# A nanobody interface with a TonB family protein

The target was a TonB family protein from Sphingomonadaceae.

Target sequence: MPEQSDVVPVQAPDDKKASALAAYQSQIWARIAARKPVGLHLSGVAMVRFVVGREGELVSVELSSSSGNTALDRLALRTVRNASPFAAPPMYVERDQLIFTIPFSFH

Starting nanobody, numbered sequentially along the chain: QVQLQESGGGLVQAGGSLRLSCAASGRTSSILAMGWYRQAPGKERELVATIYISGNKNYADSVRGRFTIARDNAKNTVYLQMNSLNPEDTAVYYCNADHRAGGLGLYQLYWGQGTQVTVSS

In silico complex, binder last:
């Protein structure tokens, strides 16, 4: 049986970069999820866009899409703001800032 | 990962129109939204338009009524129809996509390489 020795691994450093980024994304999500209020019955989904700087600072936070409910919108923005600051992004990320979107629903 | 390829930029006279295209390839099943940002010389990137998988759209105030974003879901391609262009619309236009971060309710924005739009007076 011939061996598959001709296959050259191409993505080893990129695999570690992808794993580090995925772990970072999970940390971002977990911090926000931990601060999300529970037990609310608000209709709609707010889309919050936020920017994380090179040192983990919250550079900006804004609605990218309103839920149609001012209370939900304000709560979503406050939840993200209260989760800051975040950990610094992995060194492998080439950009100075990372931009995220998170849907918020409360029910 | 998702890869984004822009096209359709160029030089146009004030009052004219252009249509930008952006094709997404790779892991496109996890895309929440696609859209456009732009960056004029000496300025920060700013939102132009976003279209969500739901069909909802969002526009910057400066382009509302002049620009239209549309998505061809079968081709994973987004279009920006730009009408009534003026010199203030001159910028590099970047396609972007919000891609799901694993199985989480978080999305990260990824960028294309950009396409130049120049509006002459």
């Amino acid at each position: 049986m011939p061996e598959q020795s001709d296959v050259v691994p191409v993505q080893a450093p990129d695999d570690k970069k992808a794993s580090a980024l995925a772990a970072y994304q999970s940390q971002i999500w977990a911090r926000i999820a931990a601060r999300k209020p529970v037990g609310l019955h608000l209709s709609g989904v707010a889309m919050v866009r936020f920017v994380v700087g090179r040192e983990g600072e919250l550079v900006s936070v804004e609605l990218s899409s309103s839920s149609g409910n001012t209370a939900l919108d304000r709560l979503a923005l406050r939840t993200v703001r209260n989760a800051s600051p975040f950990a610094a992004p992995p060194m492998y990320v080439e950009r100075d800032q990372l931009i995220f979107t998170i849907p918020f629903s409360f029910h | 990962q998702v890869q984004l390829q822009e096209s359709g930029g160029g030089l146009v006279q004030a009052g004219g129109s252009l249509r930008l295209s952006c094709a997404a390839s790779g892991r496109t099943s996890s895309i929440l939204a696609m859209g456009w940002y732009r960056q004029a010389p000496g300025k920060e990137r700013e939102l132009v338009a976003t279209i969500y998988i739901s069909g909802n759209k969002n526009y910057a105030d400066s382009v509302r009524g002049r620009f239209t974003i549309a998505r061809d879901n079968a081709k994973n391609t987004v279009y920006l129809q730009m009408n009534s262009l003026n010199p203030e619309d001159t910028a590099v236009y970047y396609c972007n996509a919000d891609h799901r971060a694993g199985g989480l309710g978080l999305y990260q924005l990824y960028w294309g390489q950009g396409t130049q739009v120049t509006v002459s007076s």

All structures were computed, and every verdict on binding came from those models rather than from measurement.

## The CDR loops and the target's helix

The first design changed L to I at position 106 and Y to W at position 107 of the binder, and its predicted affinity was far lower. L106 had nestled among target Q25, I28, W29, F50 and F100, between a helix and strands. Y107 had rested on target T101 and P103, with a backbone hydrogen bond to T101. The variant could not be placed reliably, and neither mutation could be blamed alone.

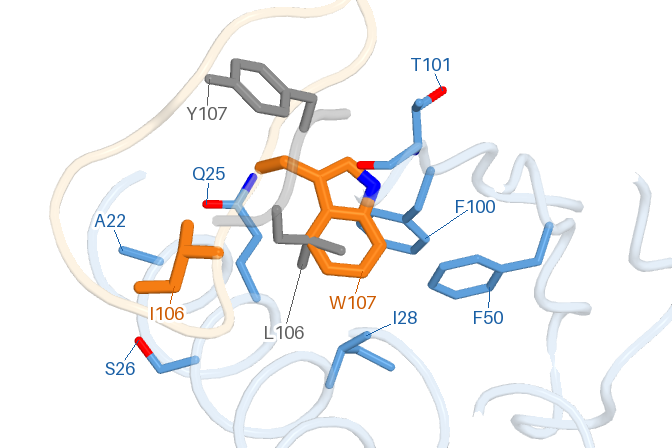
L to I at position 106 and Y to W at position 107 are overlaid on the earlier pose near target Q25, F100 and T101, with old side chains gray, new ones orange and target residues blue. These views use one predicted model apiece and draw its polar contacts as dashes; the description keeps to bonds found in a majority of the models.

With L to E at position 32 and G to V at position 105, the nanobody was much less likely to bind, by the model. L32 had lain against target M47, while G105 had only grazed target W29, T101, I102 and P103. No dependable complex emerged. A charge beside methionine could have been costly, or the loop may have needed glycine's flexibility.

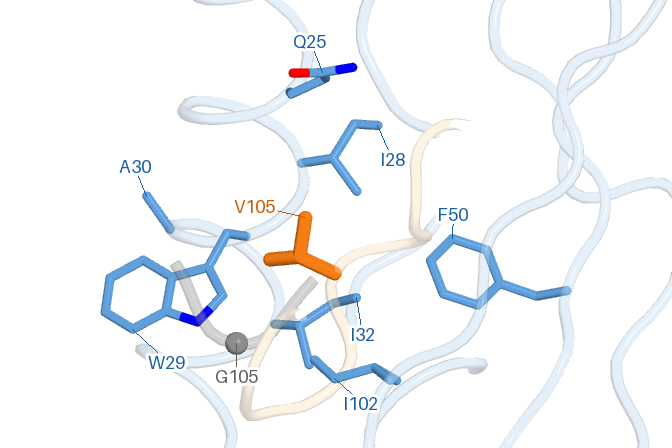
G to V at position 105 is overlaid on the earlier pose near target I28, W29 and I102.

Changing L to I at position 104 left predicted affinity about the same. Leucine had touched S26 and W29 on the target's helix, and isoleucine touched Q25 and W29. Either hydrophobic shape apparently suited the tryptophan. The starting nanobody remained the running best.

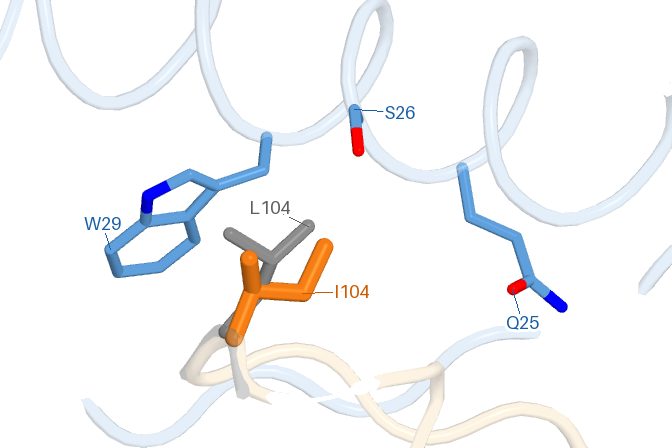
L to I at position 104 is shown beside target Q25, S26 and W29.

A design with Y to F at position 52 and L to F at position 106 underperformed badly in silico. Y52 had contacted target M47 and S65 and hydrogen-bonded to S64. The mutations removed its hydroxyl and put a rigid ring in place of L106, but the modelled complex was too uncertain to show which mattered.

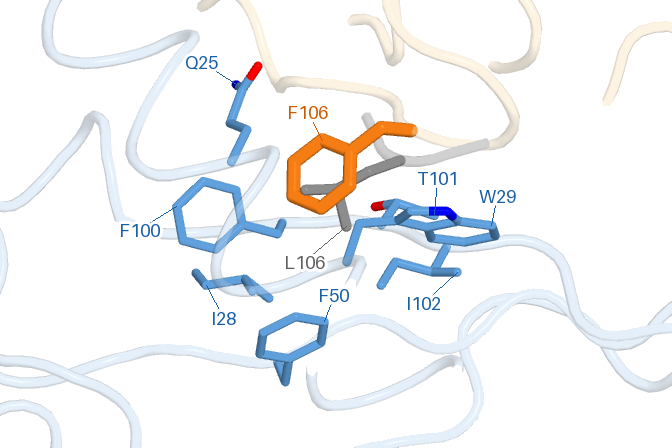
L to F at position 106 is shown with target I28, W29, F50 and F100.

Pairing L to K at position 106 with Y to F at position 110 was predicted to diminish binding sharply. Y110 had made no lasting target contact, whereas L106 had occupied a largely hydrophobic pocket. Burying a charge there seemed the likelier problem, although no trustworthy structure resulted.

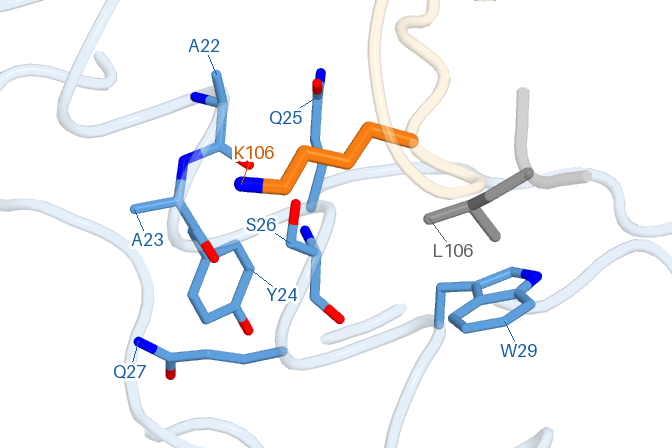
L to K at position 106 is superimposed on the earlier pose near target Q25, S26 and W29.

The design carrying L to Y at both positions 106 and 109 was expected to be a far weaker binder. L109 had leaned on target I99 and shared a backbone hydrogen bond with it. Bulky rings with polar tips may have fitted either leucine site poorly, and the model found no convincing placement.

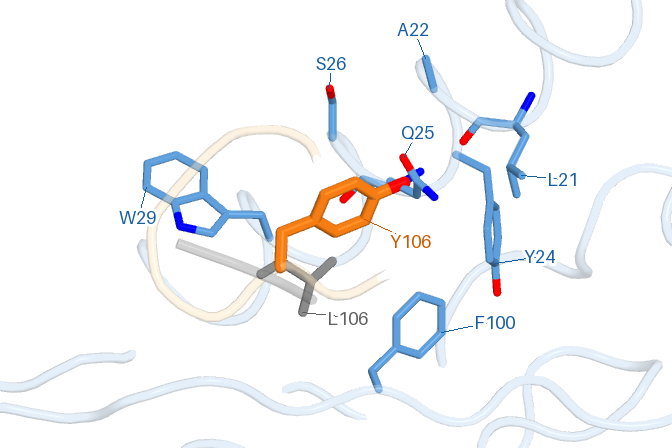
L to Y at position 106 is overlaid on the earlier pose near target Q25, W29 and F100.

## The target's strands and the adjoining pocket

Predicted affinity was far lower with D to E at position 98 and Y to F at position 107. Binder D98 had formed a salt bridge with target R49 and a hydrogen bond with T101. Glutamate kept the charge but added length, and phenylalanine kept the ring but lacked the hydroxyl. That such modest changes left no reliable pose suggested demanding geometry at one or both sites.

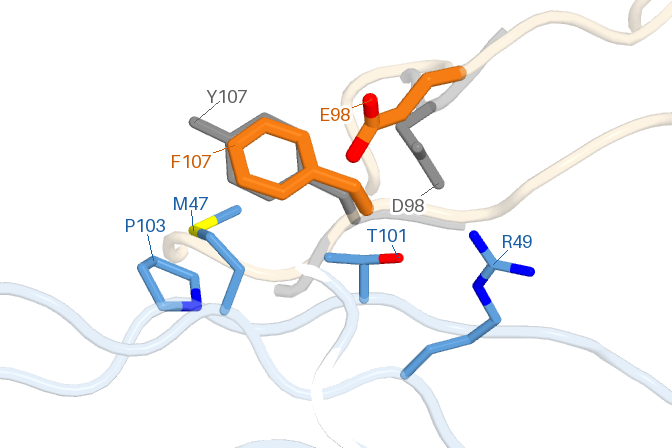
D to E at position 98 and Y to F at position 107 appear with target R49, T101 and P103.

Mutating D to N at position 98 and Y to T at position 107 made binding much less likely, by the model. Asparagine lacked the charge that had paired with target R49, and threonine lacked the ring that had covered target T101 and P103. Either loss could have explained the poorly defined complex.

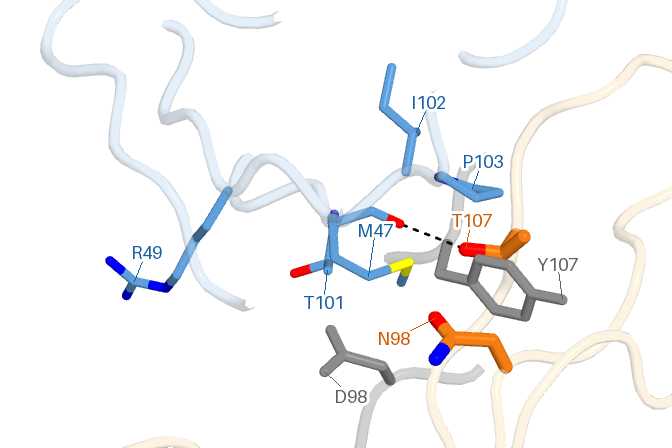
D to N at position 98 and Y to T at position 107 appear with target R49, T101 and P103.

On its own, L to Y at position 109 was predicted to diminish binding greatly. Where leucine had sat against target I99, tyrosine gave no settled arrangement. Its size or hydroxyl may have disturbed the backbone pairing with that strand.

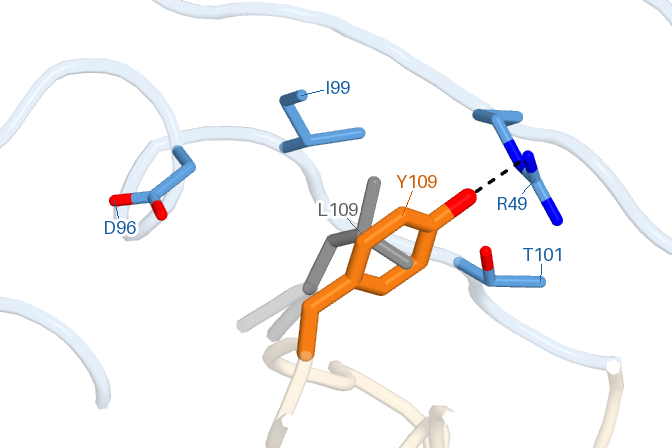
L to Y at position 109 is shown near target R49, D96 and I99.

Combining Y to N at position 52 with L to Q at position 109 gave a design expected to bind much more weakly. Polar amides replaced the side chains that had covered target M47 and I99. Lost hydrophobic contact was a plausible cause, though the new contacts could not be established.

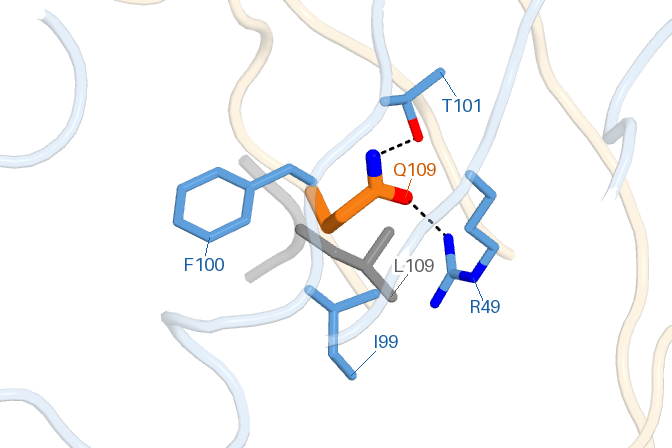
L to Q at position 109 is shown near target R49, I99 and T101.

A design with T to F at position 50 and G to K at position 105 heavily underperformed the running best in silico. Binder T50 had lacked a steady target contact, and G105 had merely brushed the surface. The variant had no dependable pose, perhaps because one of these sites lacked room for a large side chain.

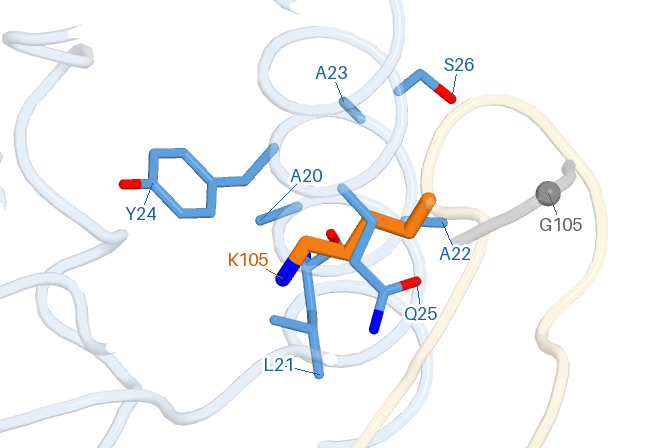
G to K at position 105 is superimposed on the earlier pose near target L21, A22 and Q25.

With A to L at position 101 and L to M at position 109, predicted affinity was much lower. Binder L101 touched target Q25, as alanine had. M109 lay against target I99 and also reached R49, but the backbone hydrogen bond to I99 was gone. That loss may have mattered, and either mutation could have caused it by shifting the loop.

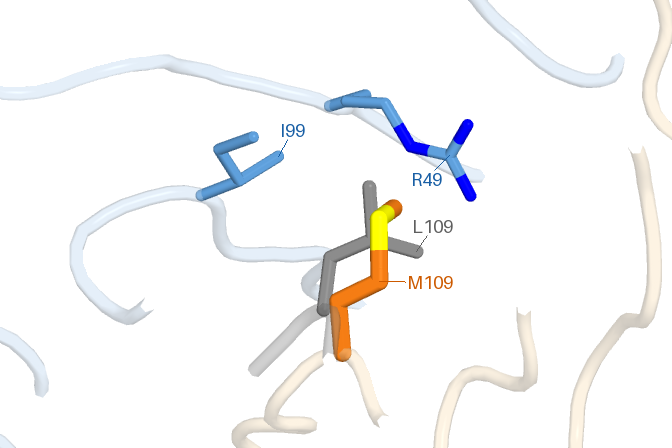
L to M at position 109 is shown beside target R49 and I99.

The single mutation L to W at position 106 made the nanobody far less likely to bind, by the model. It could no longer be positioned with confidence, probably because the indole was too large for the pocket lined by target I28, F50 and F100. The starting nanobody was still the running best.

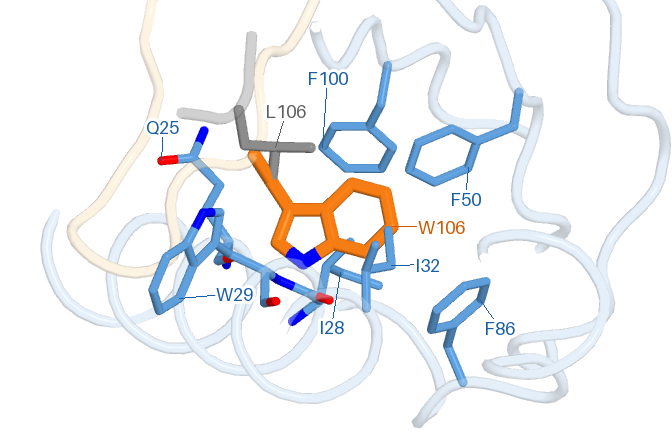
L to W at position 106 is overlaid on the earlier pose among target I28, W29, F50 and F100.

## CDR2 and the target's serines

Changing S to N at position 54 was predicted to boost binding, and this design became the running best. Neither residue touched the target consistently, so direct contact did not explain the gain. Elsewhere, binder L32 gained contact with target T101, and binder N56 formed a hydrogen bond to target S65. The mutation may have acted indirectly, by adjusting how the loops sat.

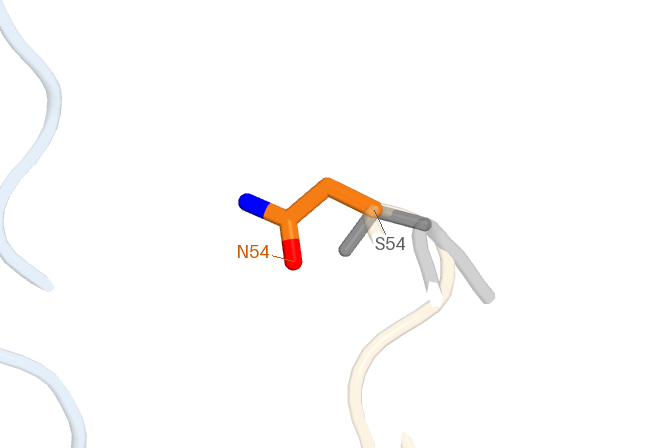
S to N at position 54 is shown with no target residue close enough to draw.

Adding Y to F at position 52 and A to V at position 101 gave a design that outperformed the running best in silico. F52 kept tyrosine's contacts with target M47, S64 and S65 but lost the hydrogen bond to S64, which thus appeared dispensable. Binder V101 still met target Q25, with a larger nonpolar side chain. Their contributions could not be separated, and both were carried forward with N54.

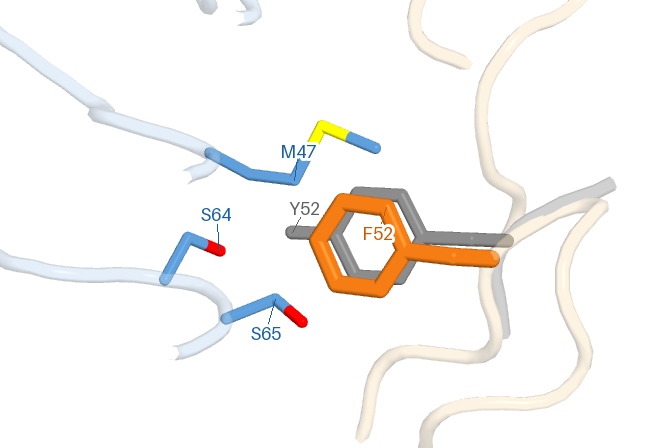
Y to F at position 52 is shown against target M47, S64 and S65.

## CDR3 around target I99 and F100

The design with Q to H at position 108 and L to F at position 109 was expected to be a much weaker binder than the running best. Q108 had hydrogen-bonded to target Q25 and rested on Q97 and F100, whereas histidine only skimmed the region. F109 kept the backbone bond to target I99 and contacted both I99 and R49, while binder L106 gained contact with target I102. Losing glutamine's interactions seemed the simplest explanation, although the ring at 109 could have contributed.

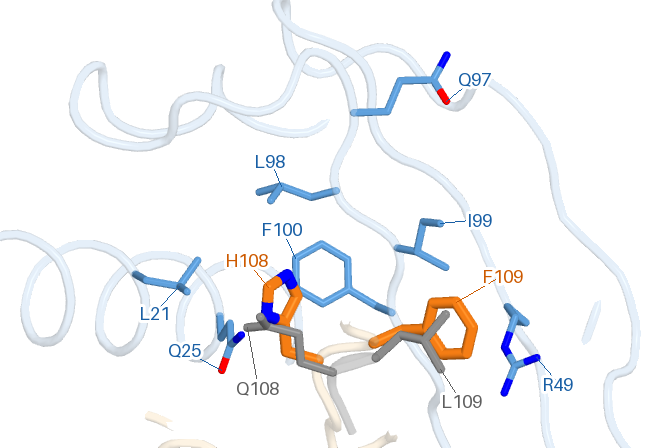
Q to H at position 108 and L to F at position 109 appear with target Q25, R49, I99 and F100.

Made alone on the running best, L to K at position 106 was predicted to diminish binding severely. Leucine had contacted target Q25, I28, F50 and F100, and lysine left no credible pose. This isolated mutation supported the inference that the pocket suited a charged side chain poorly.

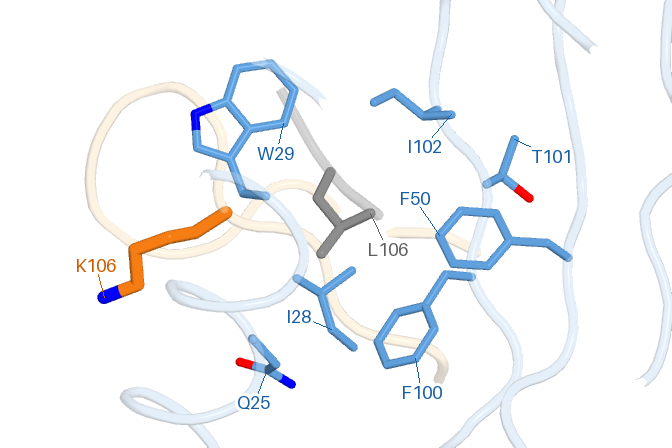
L to K at position 106 is overlaid on the earlier pose among target Q25, I28, F50 and F100.

With L to I at position 104 and L to M at position 109, predicted affinity was higher than for the running best, and both mutations were kept. I104 preserved the contact with target W29. M109 touched target I99 and added R49, this time retaining the backbone hydrogen bond to I99. Flexible methionine may have extended the contact while preserving strand pairing, but neither mutation was tested alone on this background.

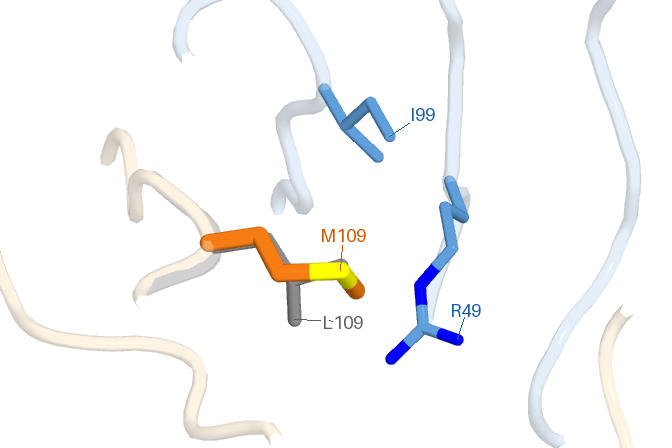
L to M at position 109 is shown with target R49 and I99.

## The whole interface

That design was the best overall, with a confidently modelled interface and far higher predicted affinity than the start. It carried F52, N54, V101, I104 and M109.

Final sequence: QVQLQESGGGLVQAGGSLRLSCAASGRTSSILAMGWYRQAPGKERELVATIFINGNKNYADSVRGRFTIARDNAKNTVYLQMNSLNPEDTAVYYCNADHRVGGIGLYQMYWGQGTQVTVSS

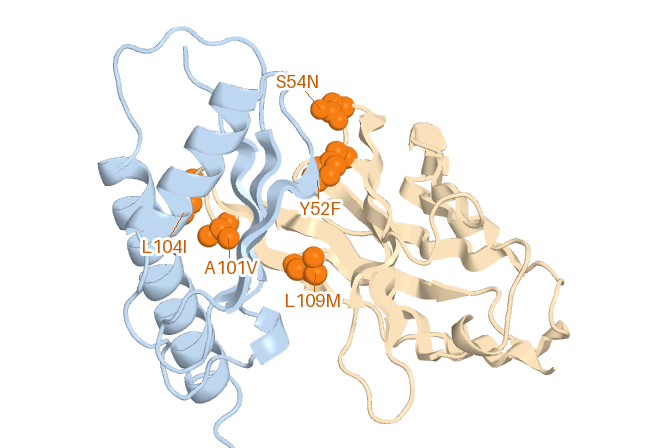
The final complex is shown with the target pale blue, the binder pale orange and the side chains that differ from the start as orange spheres.

The predictions favored a binder whose CDR3 set L106 into the pocket of target I28, F50 and F100, and paired the backbones of Y107 and residue 109 with target T101 and I99. They also favored keeping the short, acidic D98 opposite target R49 and the amide of Q108 beside target Q25, although D98, Y107 and Q108 were only changed in double mutants.

Around this core, the favored binder had an aromatic ring at 52 against target M47, a small hydrophobic residue at 101, leucine or isoleucine at 104, and leucine or methionine at 109 with its backbone bond intact. Asparagine at 54 helped in silico without steady target contact.

The predictions most clearly disfavored tryptophan or lysine at 106 and tyrosine at 109, and every design that replaced L106 fared far worse. More tentatively, the paired mutations argued against a charge at 32, a bulky residue at 50, polar amides at 52 or 109, and replacing G105.